# Shaping a minibinder against a Panacea domain protein

The starting design is a 66-residue minibinder with three helices, all of which touch its target, an antitoxin SocA-like Panacea domain-containing protein from Candidatus Marsarchaeota.

Target sequence: MRTLDIFSLGDIVEAAVHELLESGISDKLQVQKAVFLFLWLYAEKKGFDFQQIISMMGYEPYKMGPFSEQVDEIYEQVSAAVKYGKFNFDIQRKDKQILDEVKEVVAKLSPTELAFYIYFNPYIPKNIRKYFVSKSILLESFLKSAERYVQAIEKKGLIDSSQKEVILNEVKEARKTG

Starting binder sequence: MRILRILYRIAEFPFRIFEALAYRLDPSPEEMRRMGQRGERYRPSLAYKIAMFFKRVMRFLIGLMQ

Here is the predicted structure of the unmutated complex.
């Protein structure tokens, strides 16, 4: 498994935030989730350890999902720079393609739907669930209305029927434990 | 006279110093992974934050030179 240094990671996150802002994805929490998904796909496609990356970014539990103070700081700085039209960075074509996949997901889902999507995504390691407050009203809502969330996500073309069944089975198991 | 290139070199010098210092002060990527597995929160060193500030200044100056 490849190792990514903190400066390379910082550069990649700055480029991702810049591209998200240029694409009209400008809500603070929206950017947080978009960066989280981008880092997961980036790690998967480049062969980096996702746990290492989220640890290096200082991700912590938050009621609407994973939150990184570093991403928040980058968001504020890049937002200011974009406002003045004086920001320059390079993003590799393949990295831009990964980010384009994330942009489609984020643009189609409400904040709550996006949180559900991340929490129950069968391909994302389940250890990320510790970044959602397990006793939160959000988890209760997920379990109570899971079929509605799954139907909405499927209708938007983000999961197929096979993935839908996997997600519903995960919800069924989560309901058993309470 | 190329004032912007001079300003870039002025910013690059402290960037390289604090970059080198950050590599010495911050945990290795593998150690950071272990910290995360234990539930410990990694905080970047001050040296890293200073280096990134100057790197952003360098990027800004490159944008002005274009």
């Amino acid at each position: 498994m490849r190792t990514l240094d903190i400066f390379s990671l910082g550069d990649i996150v700055e480029a991702a935030v810049h591209e998200l802002l240029e694409s009209g994805i400008s809500d603070k929490l929206q950017v947080q989730k978009a960066v989280f998904l981008f880092l997961w796909l980036y790690a998967e496609k480049k062969g980096f350890d996702f746990q290492q990356i989220i640890s290096m970014m200082g991700y912590e539990p938050y009621k609407m999902g994973p939150f990184s103070e570093q991403v928040d700081e980058i968001y504020e700085q890049v937002s200011a720079a974009v406002k003045y039209g004086k920001f320059n960075f390079d993003i590799q074509r393949k990295d831009k393609q990964i980010l384009d996949e994330v942009k489609e997901v984020v643009a189609k889902l409400s904040p709550t739907e996006l949180a559900f999507y991340i929490y129950f995504n069968p391909y994302i390691p389940k250890n990320i669930r510790k970044y959602f407050v397990s006793k939160s009203i959000l988890l209760e809502s997920f379990l109570k209305s899971a079929e509605r969330y799954v139907q909405a996500i499927e209708k938007k073309g983000l999961i197929d029927s096979s993935q839908k069944e996997v997600i519903l089975n995960e919800v069924k198991e989560a309901r058993k434990t309470g | 006279m190329r004032i912007l290139r001079i300003l870039y070199r002025i910013a690059e010098f402290p960037f390289r110093i604090f970059e080198a210092l950050a590599y010495r002060l911050d945990p290795s990527p593998e150690e950071m992974r272990r910290m995360g597995q234990r539930g410990e929160r990694y905080r970047p060193s001050l040296a890293y934050k200073i280096a990134m500030f100057f790197k952003r200044v360098m990027r800004f100056l490159i944008g002005l030179m274009q």

Binder helices 1 and 3 surround target Phe7, using Glu19, Ala22, Tyr23, Tyr48, Ala51 and Met52. Further along helix 3, Lys55, Arg56 and Arg59 meet an acidic patch formed by target Asp11 and Glu14. Helix 2 lies against target Gln52 and Met56, and the loop after it reaches target Glu60, Glu69 and Gln70.

Every structure and effect described here is computed from a predicted interface, and none is measured. Each mutant is built from and compared with the working design, the best one so far. Mutations are always in the binder.

## 1. Position 29

What does Pro29→Ile do in helix 2?

Result: The mutation is computed to be strongly unfavorable. Pro29 rests against target Thr3 and Gln52, with a backbone hydrogen bond to the latter. With isoleucine, the binder cannot be placed reliably. Proline's rigid ring may help set the start of this helix.

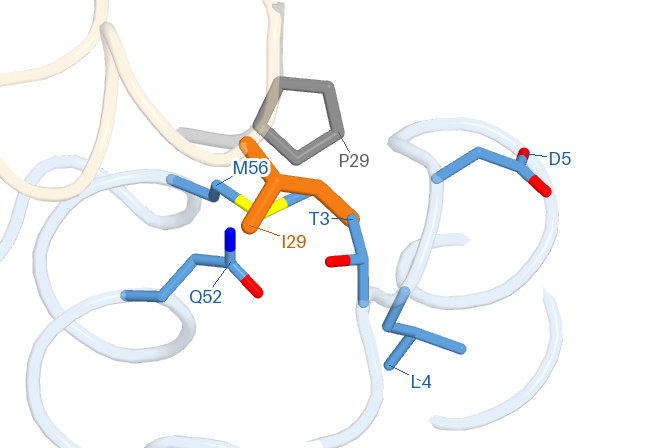
Pro29→Ile laid onto the earlier design's pose, with the old side chain in gray, the new one in orange and target residues, including Thr3, Gln52 and Met56, in blue. Only one of the repeated predictions is pictured each time, with dashes for its possible hydrogen bonds; the description keeps to bonds found in a majority of the models.

## 2. Positions 23 and 44

How does the binder respond to Tyr23→Phe + Pro44→Tyr?

Result: This pair is computed to be highly unfavorable. Tyr23 in helix 1 touches target Phe7 and hydrogen-bonds to Asp5, while Pro44 in the loop sits against target Gln70. The mutant has no dependable placement. The lost hydroxyl, the bulkier loop residue or both could be responsible.

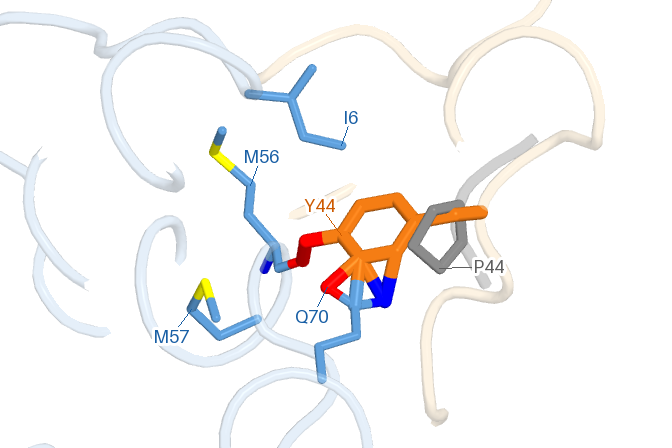
Pro44→Tyr with target Ile6, Met56, Met57 and Gln70.

## 3. Positions 48 and 59

What follows from Tyr48→Trp + Arg59→Asn, both in helix 3?

Result: The computed effect is unfavorable by a wide margin. Tyr48 contacts target Ile6 and Phe7 and hydrogen-bonds to the Ile6 backbone, and Arg59 forms salt bridges with target Asp11 and Glu14. Tryptophan lacks the hydroxyl and asparagine lacks the charge. The mutant's position is uncertain, and the two effects cannot be separated.

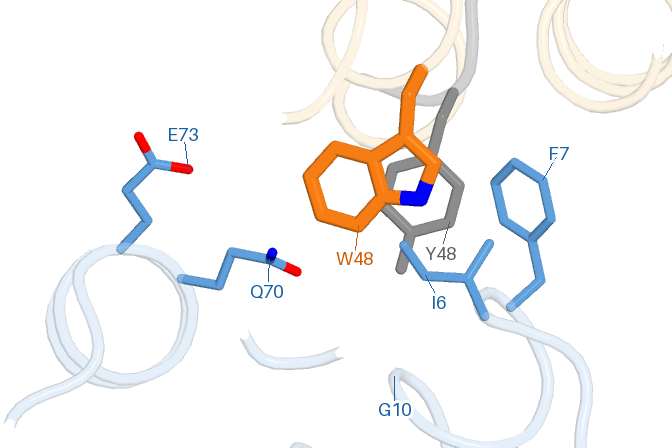
Tyr48→Trp with target Ile6, Phe7, Gly10, Gln70 and Glu73.

## 4. Position 48

What about Tyr48→Leu on its own?

Result: Leucine is computed to be strongly unfavorable, and no clear binding arrangement emerges. It is hydrophobic but shorter than tyrosine, and its side chain cannot bond to the backbone of target Ile6. Hydrophobicity alone seems insufficient here.

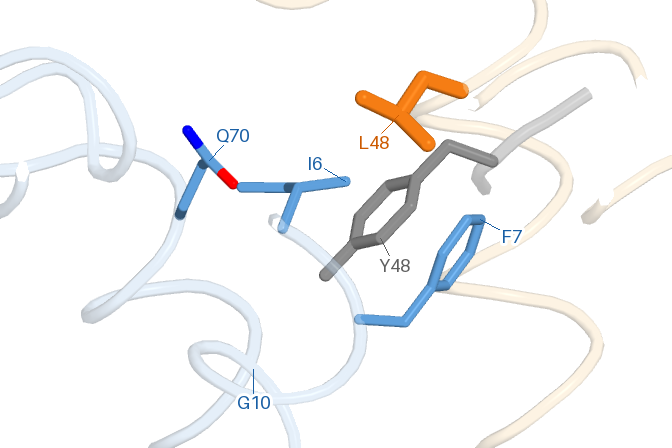
Tyr48→Leu with target Ile6, Phe7, Gly10 and Gln70.

## 5. Positions 44 and 49

How does Pro44→Thr + Lys49→His fare?

Result: The combination is computed to be unfavorable, and the binder's placement becomes uncertain. Lys49 has no consistent target partner, whereas Pro44 touches target Gln70. A looser loop is a plausible cause, though the histidine may also contribute.

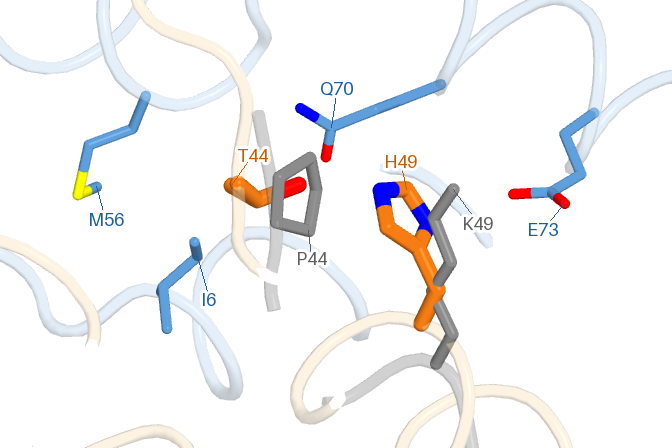
Pro44→Thr + Lys49→His with target Ile6, Met56, Gln70 and Glu73.

## 6. Position 52

What happens with Met52→Arg in helix 3?

Result: Arginine is computed to be favorable. Methionine contacts only target Phe7. Arginine keeps that contact, lies against target Gly10, hydrogen-bonds to the backbone of both, and forms salt bridges with target Asp11 and Glu14. Its long stem appears to do methionine's job while its positive tip reaches the acidic patch. This mutant becomes the working design.

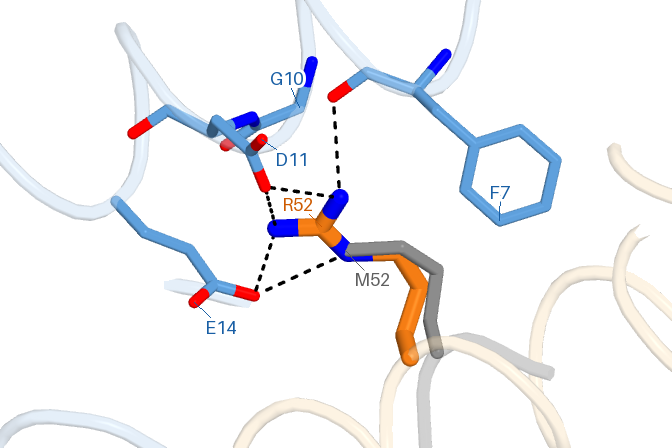
Met52→Arg with target Phe7, Gly10, Asp11 and Glu14.

## 7. Position 48

With Arg52 in place, what does Tyr48→Glu do?

Result: The change is computed to be very unfavorable, leaving no trustworthy model of the complex. Glutamate puts a negative charge where a ring meets hydrophobic target Ile6 and Phe7. Like leucine, it offers neither the ring nor the hydroxyl, suggesting that one or both matter.

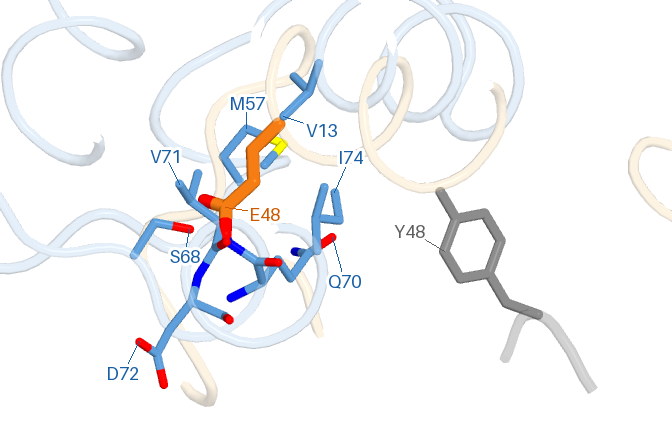
Tyr48→Glu laid onto the earlier design's pose, with target residues including Val13, Met57, Gln70 and Ile74.

## 8. Position 51

What is the effect of Ala51→Pro?

Result: Proline here is computed to be strongly unfavorable. Ala51 fits against target Phe7, and the mutant cannot be docked with confidence. Proline lacks the backbone hydrogen needed within a helix, so it probably distorts helix 3.

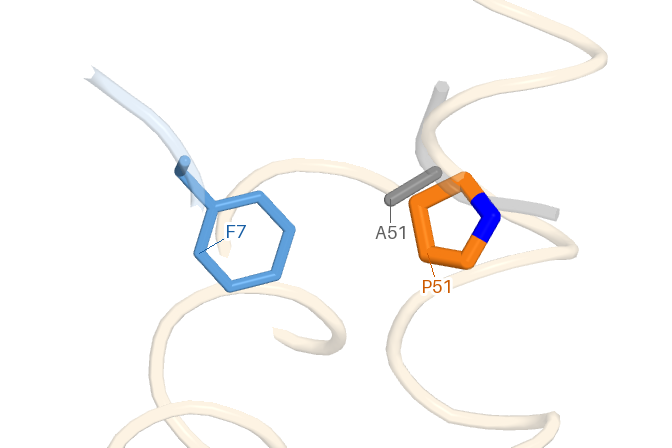
Ala51→Pro with target Phe7.

## 9. Positions 26 and 56

What comes of replacing two charged residues in Asp26→Leu + Arg56→Val?

Result: Together they are computed to be unfavorable. Leu26, in the loop after helix 1, touches target Ile6 as aspartate does. Val56 still touches target Gln77 but loses arginine's hydrogen bond to it and the salt bridge with target Glu14.

Elsewhere, binder Tyr42 and Arg59 gain backbone hydrogen bonds, while Pro29 and Arg33 lose packing around target Gln52. The missing polar contacts at position 56 are a likely cost, but neither mutation is tested alone.

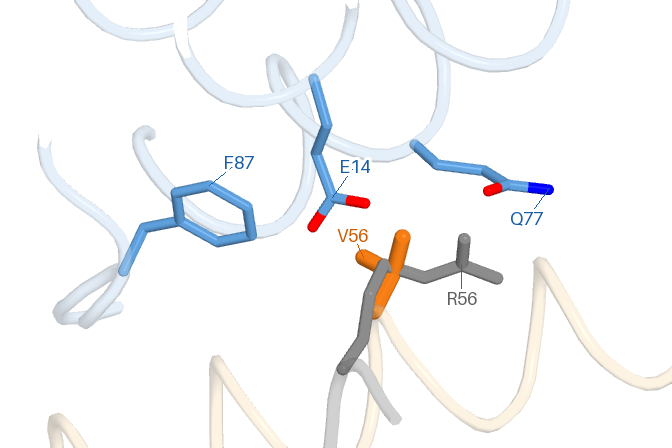
Arg56→Val with target Glu14, Gln77 and Phe87.

## 10. Positions 32 and 37

How does helix 2 take Met32→Tyr + Gln37→Asp?

Result: This pair is computed to be favorable. Met32 contacts target Ile6 and Met56. Tyr32 gives up Ile6 but spreads across target Gln52, Ser55 and Met56, with a backbone hydrogen bond to Ser55. Gln37 rests on target Gln51, whereas Asp37 only grazes Gln51, Lys130 and Tyr131. Binder Arg33 loses its contact with target Gln52.

The broad ring may suit this face of the target helix, although the gain can only be assigned to the pair. Both mutations join Arg52 in the working design.

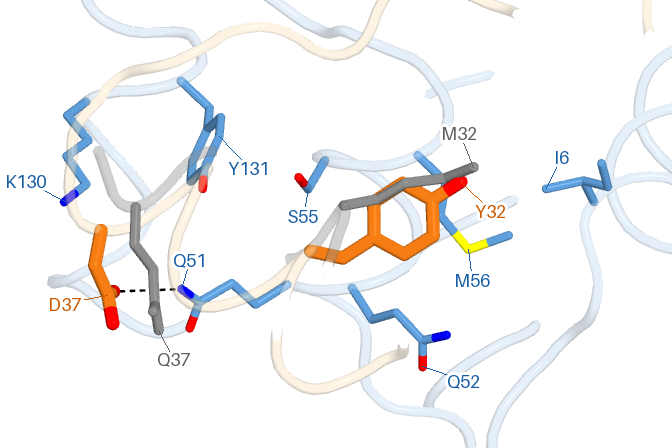
Met32→Tyr + Gln37→Asp with target Ile6, Gln51, Gln52, Ser55, Met56, Lys130 and Tyr131.

## 11. Position 55

What does Lys55→His do at the acidic patch?

Result: The mutation is computed to be roughly neutral. A salt bridge with target Asp11 becomes a hydrogen bond, and other contacts shift, with gains at binder Pro29 and Arg33 and losses at Tyr23, Asp26 and Tyr32. These exchanges may cancel out. The working design keeps lysine.

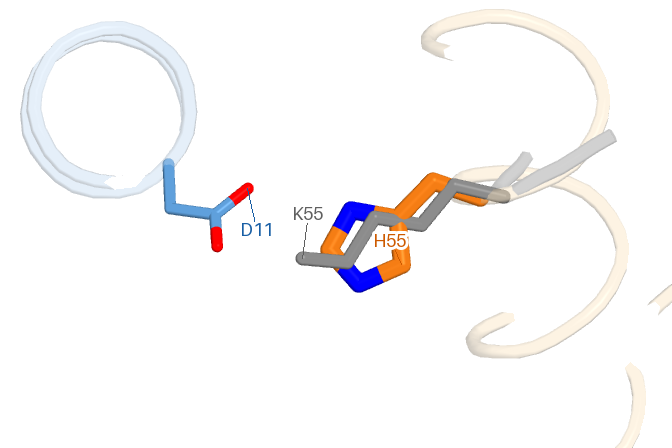
Lys55→His with target Asp11.

## 12. Position 52

How does an aromatic ring compare, in Arg52→Tyr?

Result: Tyrosine is computed to be unfavorable. It lies against target Phe7, Gly10 and Glu14 and hydrogen-bonds to Gly10 and Asp11, but arginine's salt bridges with Asp11 and Glu14 are gone. Neutral contacts apparently do not make up for the charge.

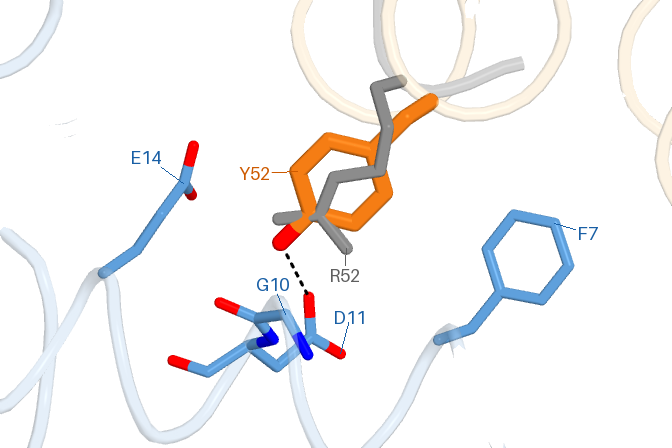
Arg52→Tyr with target Phe7, Gly10, Asp11 and Glu14.

## 13. Position 44

What happens when Pro44→Ser is the only mutation?

Result: The computed effect is strongly unfavorable. Proline sits against target Gln70, and with serine the binder has no well-defined position. This mutant isolates the loop residue and agrees with the paired mutants carrying tyrosine or threonine there. Proline may hold the loop in shape ahead of helix 3.

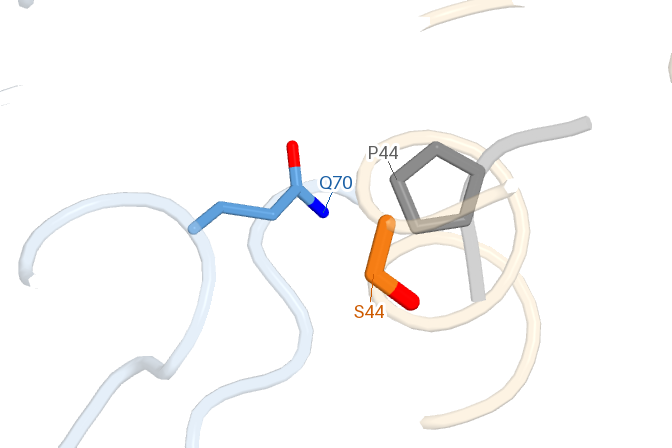
Pro44→Ser laid onto the earlier design's pose, with target Gln70.

## 14. Positions 22 and 23

What does Ala22→Glu + Tyr23→His do in helix 1?

Result: The pair is computed to be highly unfavorable, and the predicted arrangement is unreliable. Both original residues contact target Phe7, and Tyr23 also bonds to target Asp5. Glutamate may crowd Phe7 or repel Asp5, and histidine may fall short of tyrosine's reach. Either could account for the loss.

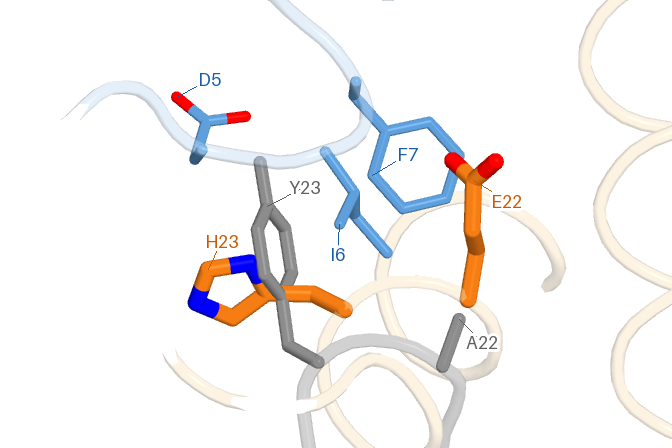
Ala22→Glu + Tyr23→His laid onto the earlier design's pose, with target Asp5, Ile6 and Phe7.

## 15. Position 52

How does a neutral amide fare, in Arg52→Gln?

Result: Glutamine is computed to be unfavorable. It retains only the contact with target Phe7, losing the backbone hydrogen bond, the Gly10 contact and the salt bridges. Polarity without arginine's length and charge seems inadequate.

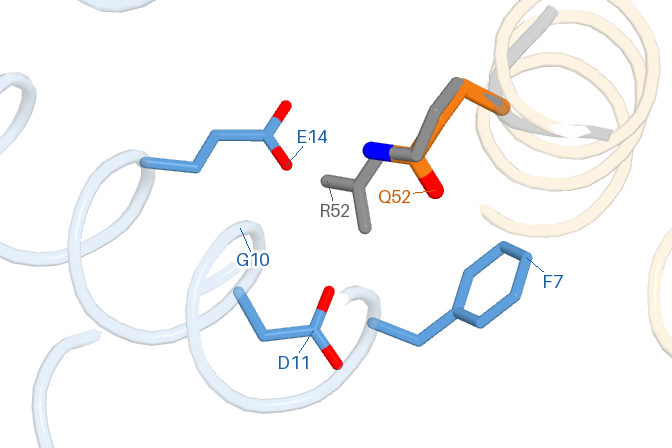
Arg52→Gln with target Phe7, Gly10, Asp11 and Glu14.

## 16. Position 52

And what of a branched hydrophobic side chain, in Arg52→Leu?

Result: This mutation is also computed to be unfavorable. Leu52 makes no lasting contact with the target. Binder Tyr48 loses its bond to the backbone of target Ile6, although binder Gly36 gains a backbone bond to target Ser55. Methionine, tyrosine, glutamine and leucine all trail arginine, which points to the value of a long, positive side chain.

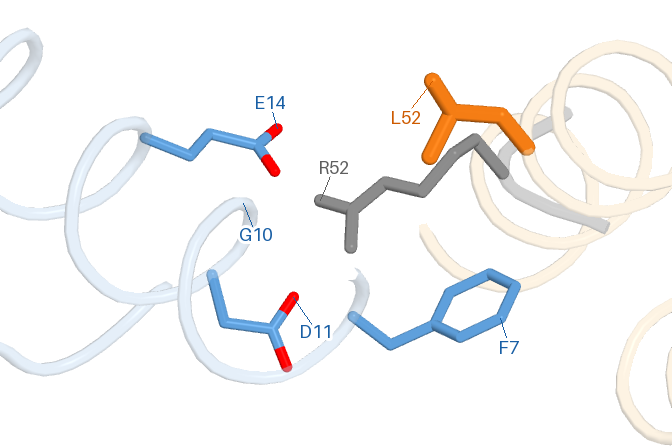
Arg52→Leu with target Phe7, Gly10, Asp11 and Glu14.

## 17. Position 36

What follows from Gly36→Leu in helix 2?

Result: Leucine here is computed to be favorable. Glycine offers only a backbone hydrogen bond to target Lys130. Leucine instead nestles among target Gln51, Ile54, Ser55 and Tyr131, while binder Pro29 loses contact with target Thr3. The new side chain probably fills empty space and may also steady the helix. It enters the working design.

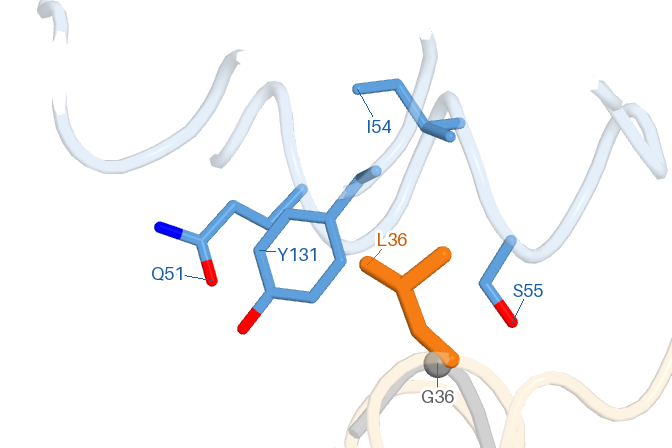
Gly36→Leu with target Gln51, Ile54, Ser55 and Tyr131.

## The final design

The best design overall carries Met32→Tyr + Gly36→Leu + Gln37→Asp + Met52→Arg. It is computed to be far more favorable than the start, and its interface is predicted with confidence.

Final binder sequence: MRILRILYRIAEFPFRIFEALAYRLDPSPEEYRRMLDRGERYRPSLAYKIARFFKRVMRFLIGLMQ

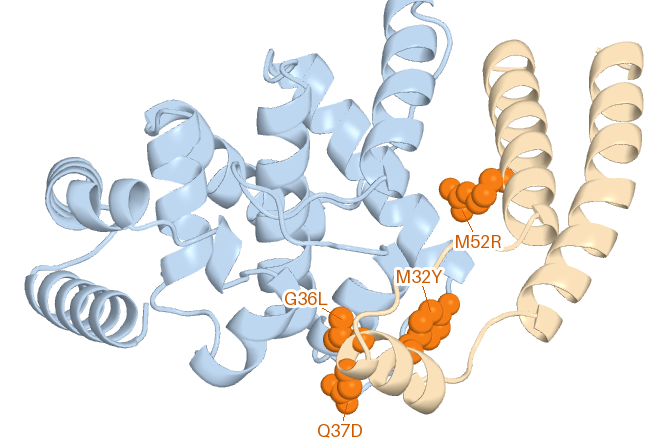
The whole final complex, with the target in pale blue, the binder in pale orange and the side chains that differ from the start as orange spheres.

## What this target wants from a binder

The predictions favor a close fit around target Ile6 and Phe7, with small alanines at binder positions 22 and 51 and tyrosines at 23 and 48 that both pack and hydrogen-bond. The evidence is more direct for positions 48 and 51, which are mutated alone.

Opposite target Asp11 and Glu14, they favor positive side chains, most clearly binder Arg52, which links Phe7 to that acidic patch. Binder Lys55 and Arg59 add salt bridges there, though histidine does about as well at 55, and Arg56 bonds to target Gln77. Elsewhere, binder Arg33, Arg41 and Arg43 also pair with target acids, but their importance is untested.

Along the target surface from Gln51 to Met56, the predictions favor hydrophobic bulk at binder position 36, where leucine also reaches target Tyr131, together with the binder pair Tyr32 and Asp37.

They disfavor replacing binder Pro29 or Pro44, putting proline at 51, trading Tyr48 for an aliphatic or acidic residue, and removing the charge at 52. Both existing prolines make only modest contact, so a residue may matter as much for the shape it holds as for what it touches.